Engineer: The target is a thioredoxin-like [2Fe-2S] ferredoxin from Caloramator.

Target sequence: MISVHICVGSSCHLKGSYQIMKIFQEIIKNKNLEEKIDLKASFCLGNCTKGVSIKVNNEIFGNINPENAKEKFDEYILKKVNNND

Starting minibinder: SPDFDFSKFNFEPEEVDEENLANYVFGIIYYKDPEKRRSLARKAARKVPNSEILELLISELEDFYEVFKNSEDKDEEYIEAIKFALEIVRAKQ

Structure prediction before any mutation:
């Protein structure tokens, strides 16, 4: 199970966190990843000046927006799901 | 407008603590069914474990209120959800 937190604080809302949450949930559903990814919300963990931040397990990634959300999902999340042990 | 699909997102984790509060706030504001948004607000207020978490909840809802109130494209539905939640949660102070 991979834990993914999306920052949903009010400043991250202005940067598109709602849209990112929606895009991630749709990808998880369409790829049947519900049993492998635990998608959660988080309040802002720090400086988010250039986009929304997410936490994937213990790693934090920034500069996420609705336009690059699918690419970032593939890069930061899907790769970990597909990894062998 | 609120259209978030809820089938696998956990809007009401069993514990209301600093880590899980964000899930409640997200549901309170964005859940598509207004009655569920109100139910989530009542449940969060009931399950808040201490005054520190209560103050965090109020502070986050107040910050959201300012963001939506000052937005030119503001959906009144979001504003009404936040106002309802603040009324309930502030009564617990």
């Amino acid at each position: 199970m991979i834990s993914v937190h999306i920052c949903v604080g009010s400043s991250c809302h202005l940067k598109g966190s709602y849209q990112i949450m929606k895009i991630f949930q749709e990808i998880i559903k369409n790829k049947n990843l519900e049993e492998k990814i635990d998608l959660k919300a988080s309040f802002c963990l720090g400086n988010c000046t250039k986009g929304v931040s997410i936490k994937v397990n213990n790693e934090i990634f920034g500069n996420i927006n609705p336009e690059n959300a699918k690419e970032k999902f593939d890069e930061y999340i899907l790769k970990k799901v597909n990894n062998n042990d | 407008s609120p259209d978030f699909d809820f089938s696998k997102f956990n809007f009401e984790p069993e514990e209301v603590d600093e880590e899980n509060l964000a899930n409640y706030v997200f549901g309170i504001i964005y859940y598509k069914d207004p009655e569920k948004r109100r139910s989530l607000a009542r449940k969060a207020a009931r399950k808040v474990p201490n005054s520190e978490i209560l103050e965090l909840l109020i502070s986050e809802l107040e910050d959201f209120y300012e963001v939506f109130k000052n937005s030119e494209d503001k959906d009144e539905e979001y504003i009404e959800a936040i106002k309802f939640a603040l009324e309930i949660v502030r009564a617990k102070q």

Analyst: All structures and binding effects here are predictions, presumably reasonable ones, rather than measurements.

Engineer: The first mutant changes the binder by D5H, A22M and F68H. D5 grazes target Q25 and K29, A22 sits against target A41, S42 and F43, and F68 meets target H13. What happens?

Analyst: Predicted binding is much weaker, with no reliable placement on the target. Methionine may be too bulky for alanine's spot, though any of the mutations could be responsible.

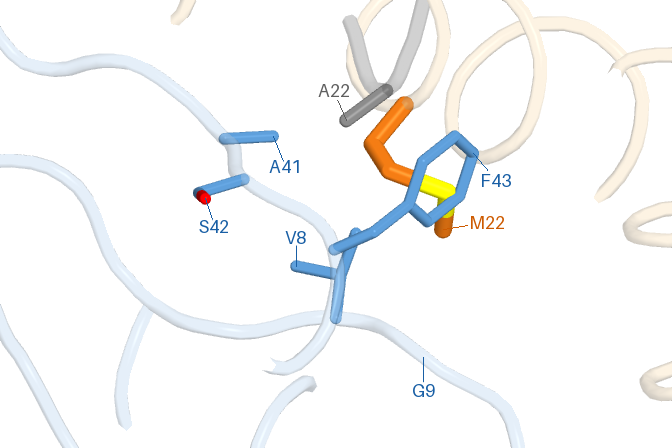
A22M overlaid on the starting pose near target A41, S42 and F43, with the old side chain gray, the new one orange and target residues blue. Each close-up shows one of several predicted models, with close polar atoms joined by dashes; the text goes by what most predictions agree on, which may be fewer bonds.

Engineer: What about D3S, F4Y, L21I and F26A? D3 hydrogen-bonds to target Y18 and pairs with K22. Both phenylalanines touch target Y18 and M21, while L21 touches target F43.

Analyst: This ranks worse, and its pose is uncertain. Losing a charge pair and the F26 ring plausibly weakens the hold around target Y18.

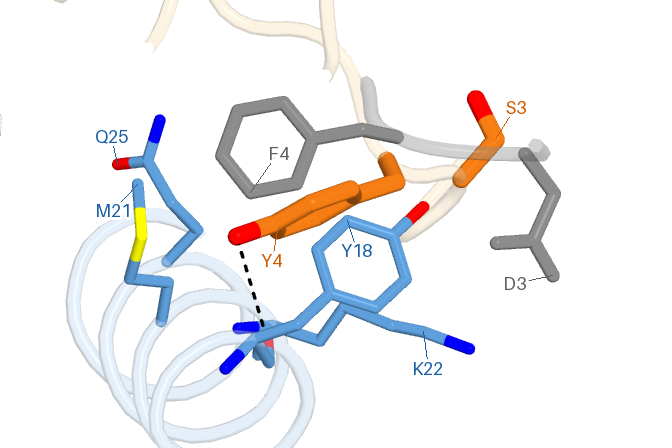
F4Y and D3S beside target Y18, M21, K22 and Q25.

Engineer: And F6L, E19S, E60S and F68M? F6 brushes target Q25, E19 brushes target H5 and A41, and E60 and F68 rest on target F43 and H13, respectively.

Analyst: It comes out behind in the prediction, without a dependable pose. Serine may cover target F43 less well, but its effect isn't isolated.

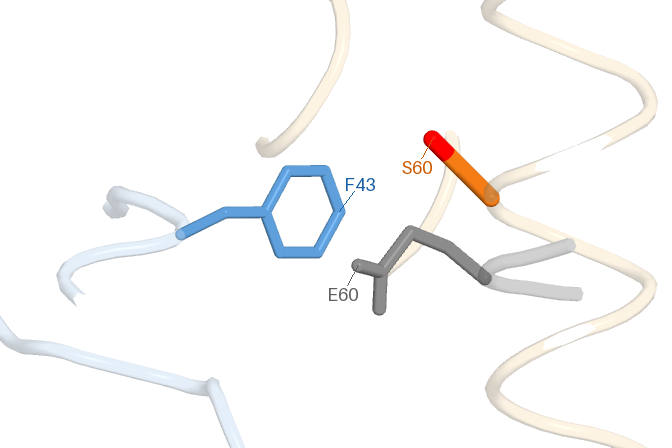
E60S beside target F43.

Engineer: How does E60W do alone, replacing that glutamate against target F43?

Analyst: It is computed to be unfavorable, and the binder finds no clear position. A large, rigid ring may fit less well than glutamate's flexible chain.

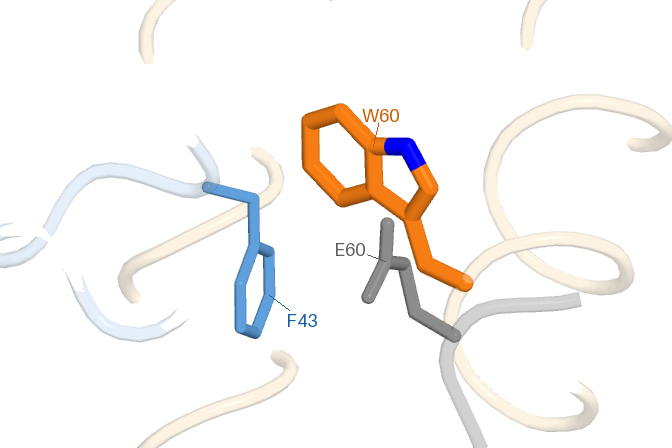
E60W beside target F43.

Engineer: Consider F4I, V25E and D63H. F4 lies across target Y18, M21, K22 and Q25, V25 touches target F43, and D63 skims target S10.

Analyst: Expect a much weaker binder. The pose is unresolved, but removing a ring and putting charge into a hydrophobic contact could both hurt.

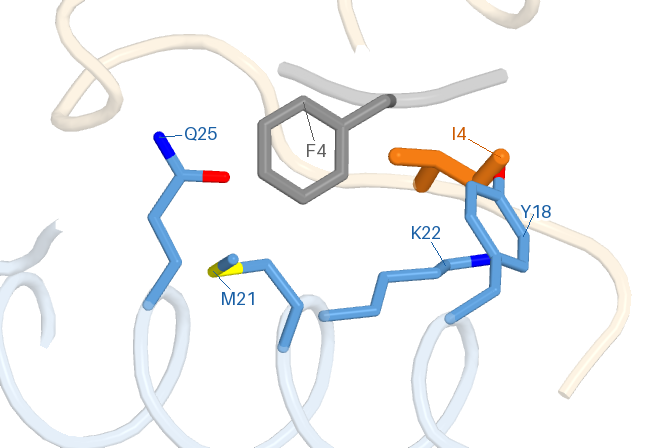
F4I overlaid on the starting pose near target Y18, M21, K22 and Q25.

Engineer: What of E19L, A22W and V25L? E19 only just reaches target H5 and A41, while A22 and V25 both contact target F43.

Analyst: The prediction puts it far behind and offers no trustworthy pose. Larger side chains at 22 and 25 may crowd the target's strand.

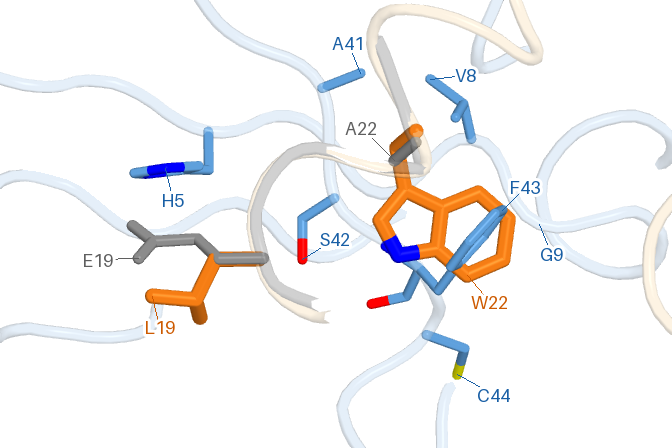
A22W and E19L overlaid on the starting pose near target H5, A41, S42 and F43.

Engineer: Next come F9Y, L21M, D63M and F68V. F9 touches target M21, L39 and K40. The others meet target F43, S10 (lightly) and H13, in that order.

Analyst: Predicted binding is weaker, and the placement is doubtful. Tyrosine's hydroxyl might suit F9's greasy surroundings poorly, although the cause remains open.

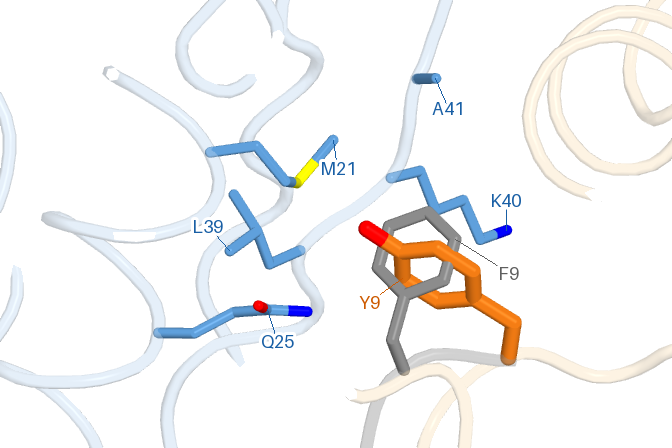
F9Y beside target M21, L39 and K40.

Engineer: How about K8P, L21D, A22T and V25A? K8 touches target E34 and forms a salt bridge with E35. The rest surround target F43.

Analyst: This ranks far worse, with no credible pose, so the starting design remains the incumbent. The mutant gives up a positive charge and reshapes the hydrophobic cover on target F43, and either could be costly.

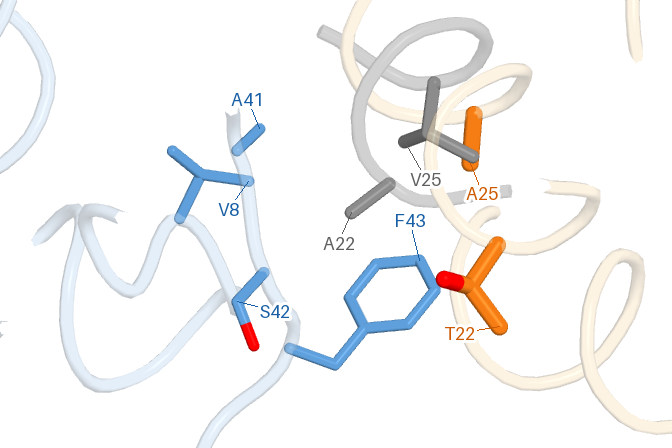
A22T and V25A overlaid on the starting pose near target A41, S42 and F43.

Engineer: What does L57F do? L57, in the binder's third helix, has no consistent target contact.

Analyst: Predicted binding is much stronger, making this the incumbent. F57 stays off the target too. Elsewhere, binder P2's backbone gains a hydrogen bond to target K22, F4 reaches target L39, and E19 hydrogen-bonds to target H5, while F9 leaves target M21. The effect seems indirect, perhaps through firmer packing within the binder.

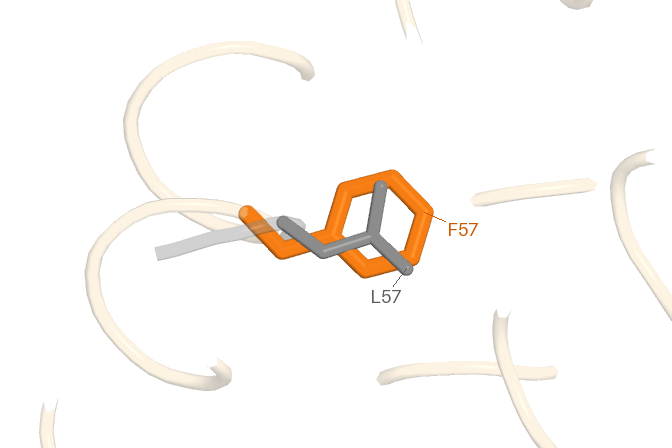
L57F, with no target residue close enough to draw.

Engineer: On that background, what about K8R, N50S and F68L? K8 now only grazes target E35, N50 has no regular partner, and F68 touches target H13.

Analyst: The prediction is essentially level, so the incumbent stays. R8 merely brushes target E34, and S50 stays clear. L68 keeps target H13, joined by binder Y78, while E19 loses a salt bridge to target K40. Gains and losses may cancel.

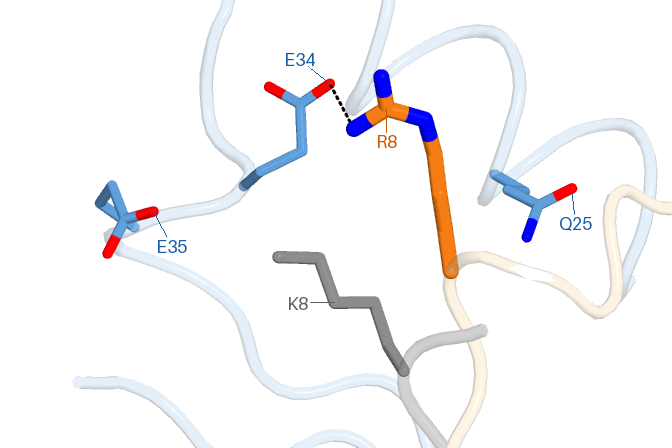
K8R beside target Q25, E34 and E35.

Engineer: And K8R with Y24F and L56R? K8 is at the edge of target E35, Y24 makes no lasting contact, and L56 leans on target F43.

Analyst: This comes out ahead in the prediction and becomes the incumbent. R8 touches target E34, hydrogen-bonds to its backbone and pairs with E35. R56 keeps target F43, F24 stays away, and E19 loses contacts with target H5 and K40. Arginine suits the acidic loop, but K8R brought no gain in the previous mutant, so its companions may matter.

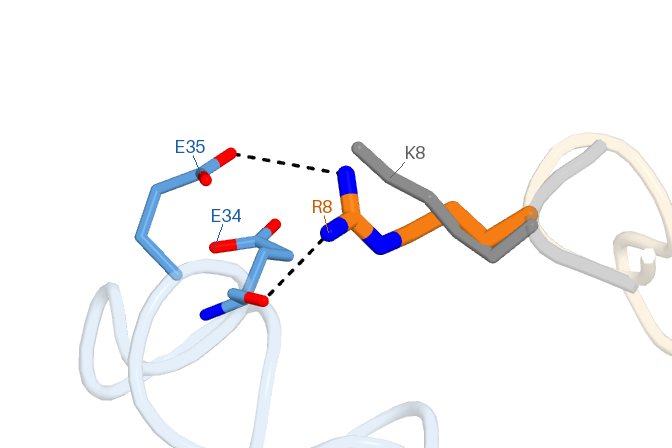
K8R beside target E34 and E35.

Engineer: Take F4S, R8L, F9M and V67N. F4 spans the patch around target Y18 and M21, R8 holds target E34 and E35, F9 touches target K40, and V67 meets target S10 and L14.

Analyst: The set is computed to be strongly unfavorable. S4 and M9 disengage, L8 only skims target K40, and N67 swaps packing for a hydrogen bond to target S10's backbone. Binder D5 also releases target K29, and R56 leaves F43. New contacts from binder F6 and N23 apparently cannot replace the lost rings and salt bridges.

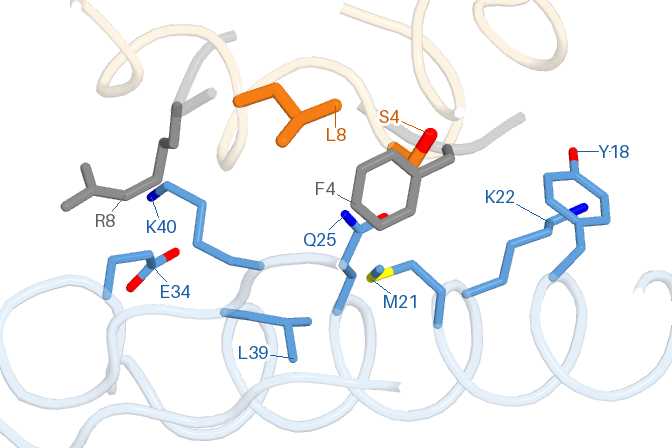
F4S and R8L near target Y18, M21, E34 and K40.

Engineer: What about A22H, E60P and F64T? A22 and E60 touch target F43, and F64 covers target G9, S10 and H13.

Analyst: It falls far behind in the prediction and has no settled pose. Histidine may crowd the strand, proline may distort the binder's helix, and threonine offers less surface than phenylalanine.

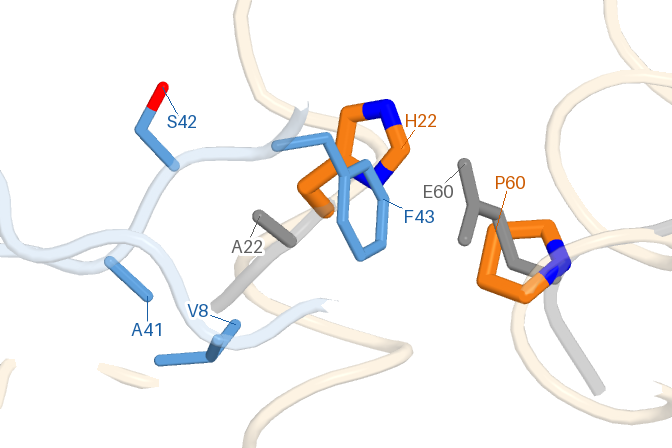
A22H and E60P overlaid on the incumbent's pose near target A41, S42 and F43.

Engineer: And I53V, F68L and S71E? Of the old residues, only F68 reliably touches the target, at H13.

Analyst: Predicted binding hardly moves, and the incumbent stands. V53 stays away, L68 retains target H13, and E71 hydrogen-bonds to H13 and touches target L14. Binder F64 also reaches target V8. Why these extra contacts bring no gain is unclear.

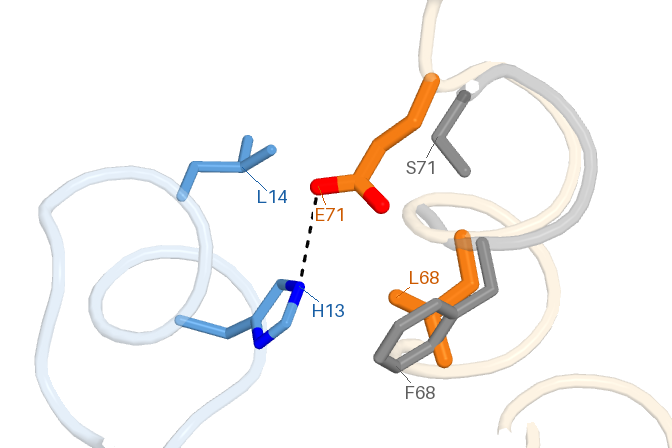
S71E and F68L beside target H13 and L14.

Engineer: How do F4L, D5E, E60R and V67I fare? F4 covers its broad patch, D5 bonds to target Q25 and K29, E60 touches target F43, and V67 touches target S10 and L14.

Analyst: This is expected to be a far weaker binder. L4 loses target Q25, L39 and the backbone hydrogen bond to Y18, and E5 loses target K29. R60 and I67 keep their partners, but R56 leaves target F43. The binder's N-terminal loop probably grips less well, and R60 may repel R56.

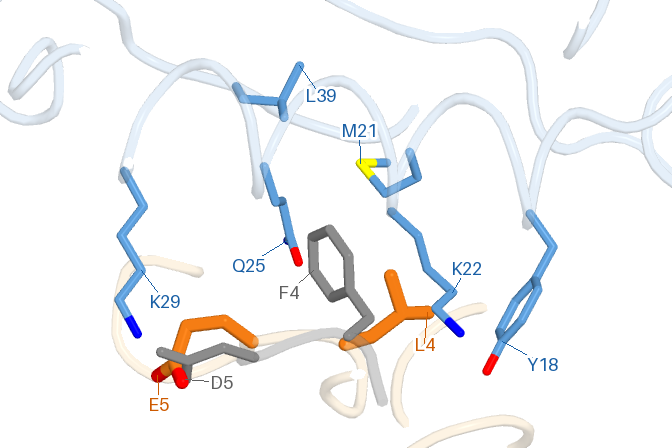
F4L and D5E beside target Y18, Q25, K29 and L39.

Engineer: What about N23S alone? N23 hydrogen-bonds to the backbone of target A41.

Analyst: It ranks about the same and is not kept. S23 scarcely reaches target A41, suggesting that the hydrogen bond contributes little.

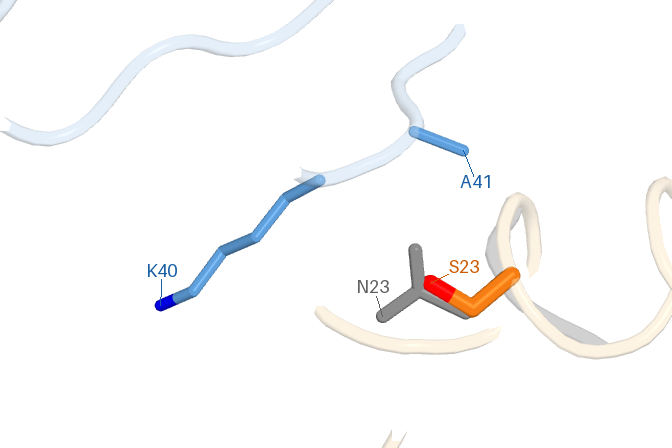
N23S beside target K40 and A41.

Engineer: And E80N? E80, in the binder's fourth helix, has no persistent target contact.

Analyst: The computed effect is neutral, leaving the incumbent in place. N80 also stays clear, so this charge seems unimportant to the interface.

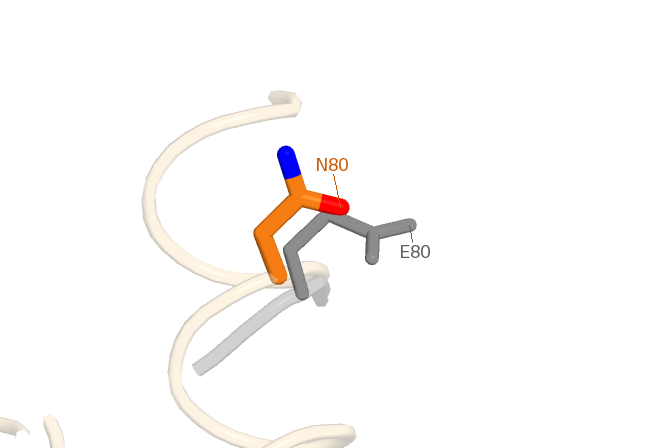
E80N, with no target residue close enough to draw.

Engineer: Suppose N23S joins Y31H, F68L and I82V. N23 bonds to target A41 and F68 touches target H13, while Y31 and I82 have no stable partners on the target.

Analyst: Predicted binding is stronger, and all these mutations enter the incumbent. S23 grazes target A41, L68 keeps H13, and H31 and V82 stay off the target. Binder F64 gains target V8, and Y78 gains target H13. N23S was neutral alone, as were earlier mutants with F68L, so Y31H or I82V may help indirectly, or the combination matters.

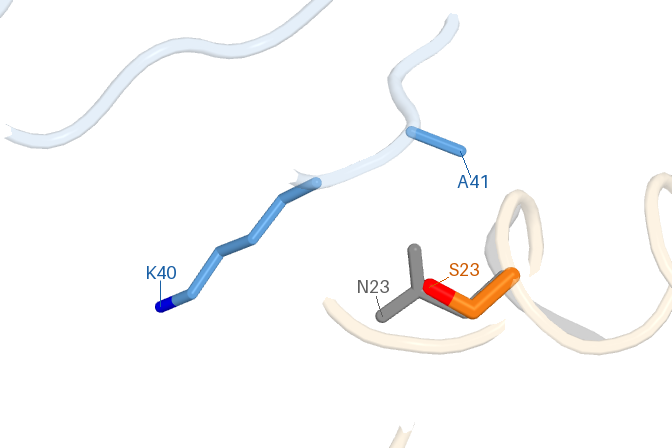
N23S beside target K40 and A41.

Engineer: What about F4Y, F9W, V25D and D63L? F4 spans the target Y18 patch, F9 touches target M21 and K40, V25 meets target F43, and D63 brushes target S10.

Analyst: It ranks far worse and cannot be placed with confidence. Charge against target F43 is a plausible cause, as with V25E, but the altered rings could contribute.

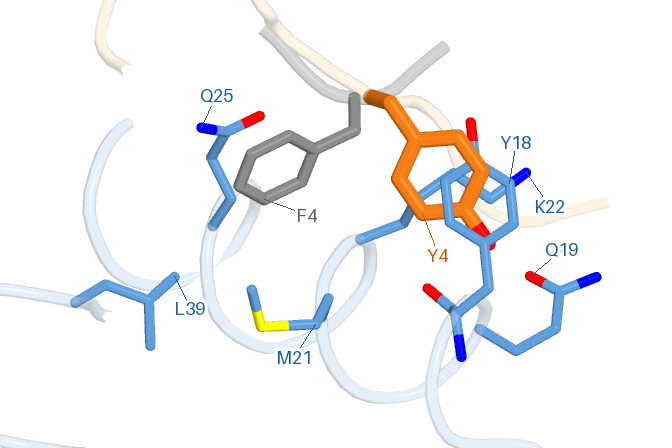
F4Y overlaid on the incumbent's pose near target Y18, M21, K22 and Q25.

Engineer: Which design is best overall?

Analyst: The incumbent, carrying K8R, N23S, Y24F, Y31H, L56R, L57F, F68L and I82V. It ranks far better than the start, with a confidently predicted interface.

Final sequence: SPDFDFSRFNFEPEEVDEENLASFVFGIIYHKDPEKRRSLARKAARKVPNSEILERFISELEDFYEVLKNSEDKDEEYIEAVKFALEIVRAKQ

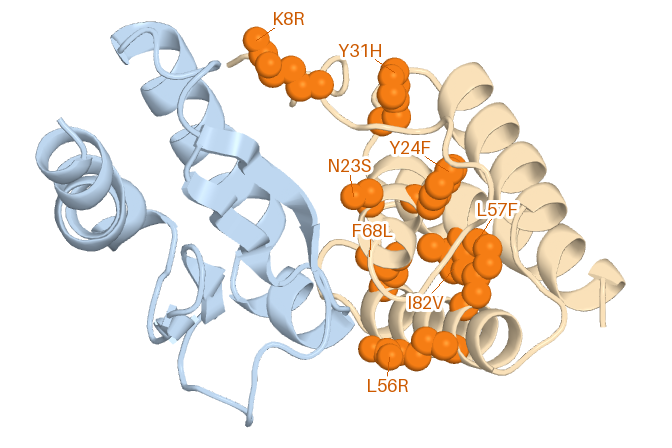
The final complex, with the target pale blue, the binder pale orange and changed side chains as orange spheres.

Engineer: What does this target want from a binder?

Analyst: The predictions favor phenylalanines at binder positions 4, 9 and 26 around target M21, with F4 and F26 also covering Y18. Beside them, binder D5 and R8 supply opposite charges to target K29 and E35.

Target F43 appears to want a small A22, hydrophobic L21 and V25, and flexible R56 and E60 around it. Target H13 is surrounded by binder Y30, F64, L68 and Y78, with V67 on nearby target L14. Away from the interface, F57 gives the clearest predicted gain from a single mutation.

The predictions argue against tryptophan at binder position 60. They also discourage enlarging A22, putting charge at 25 and replacing F4 or F9, though those mutations only appear in combinations.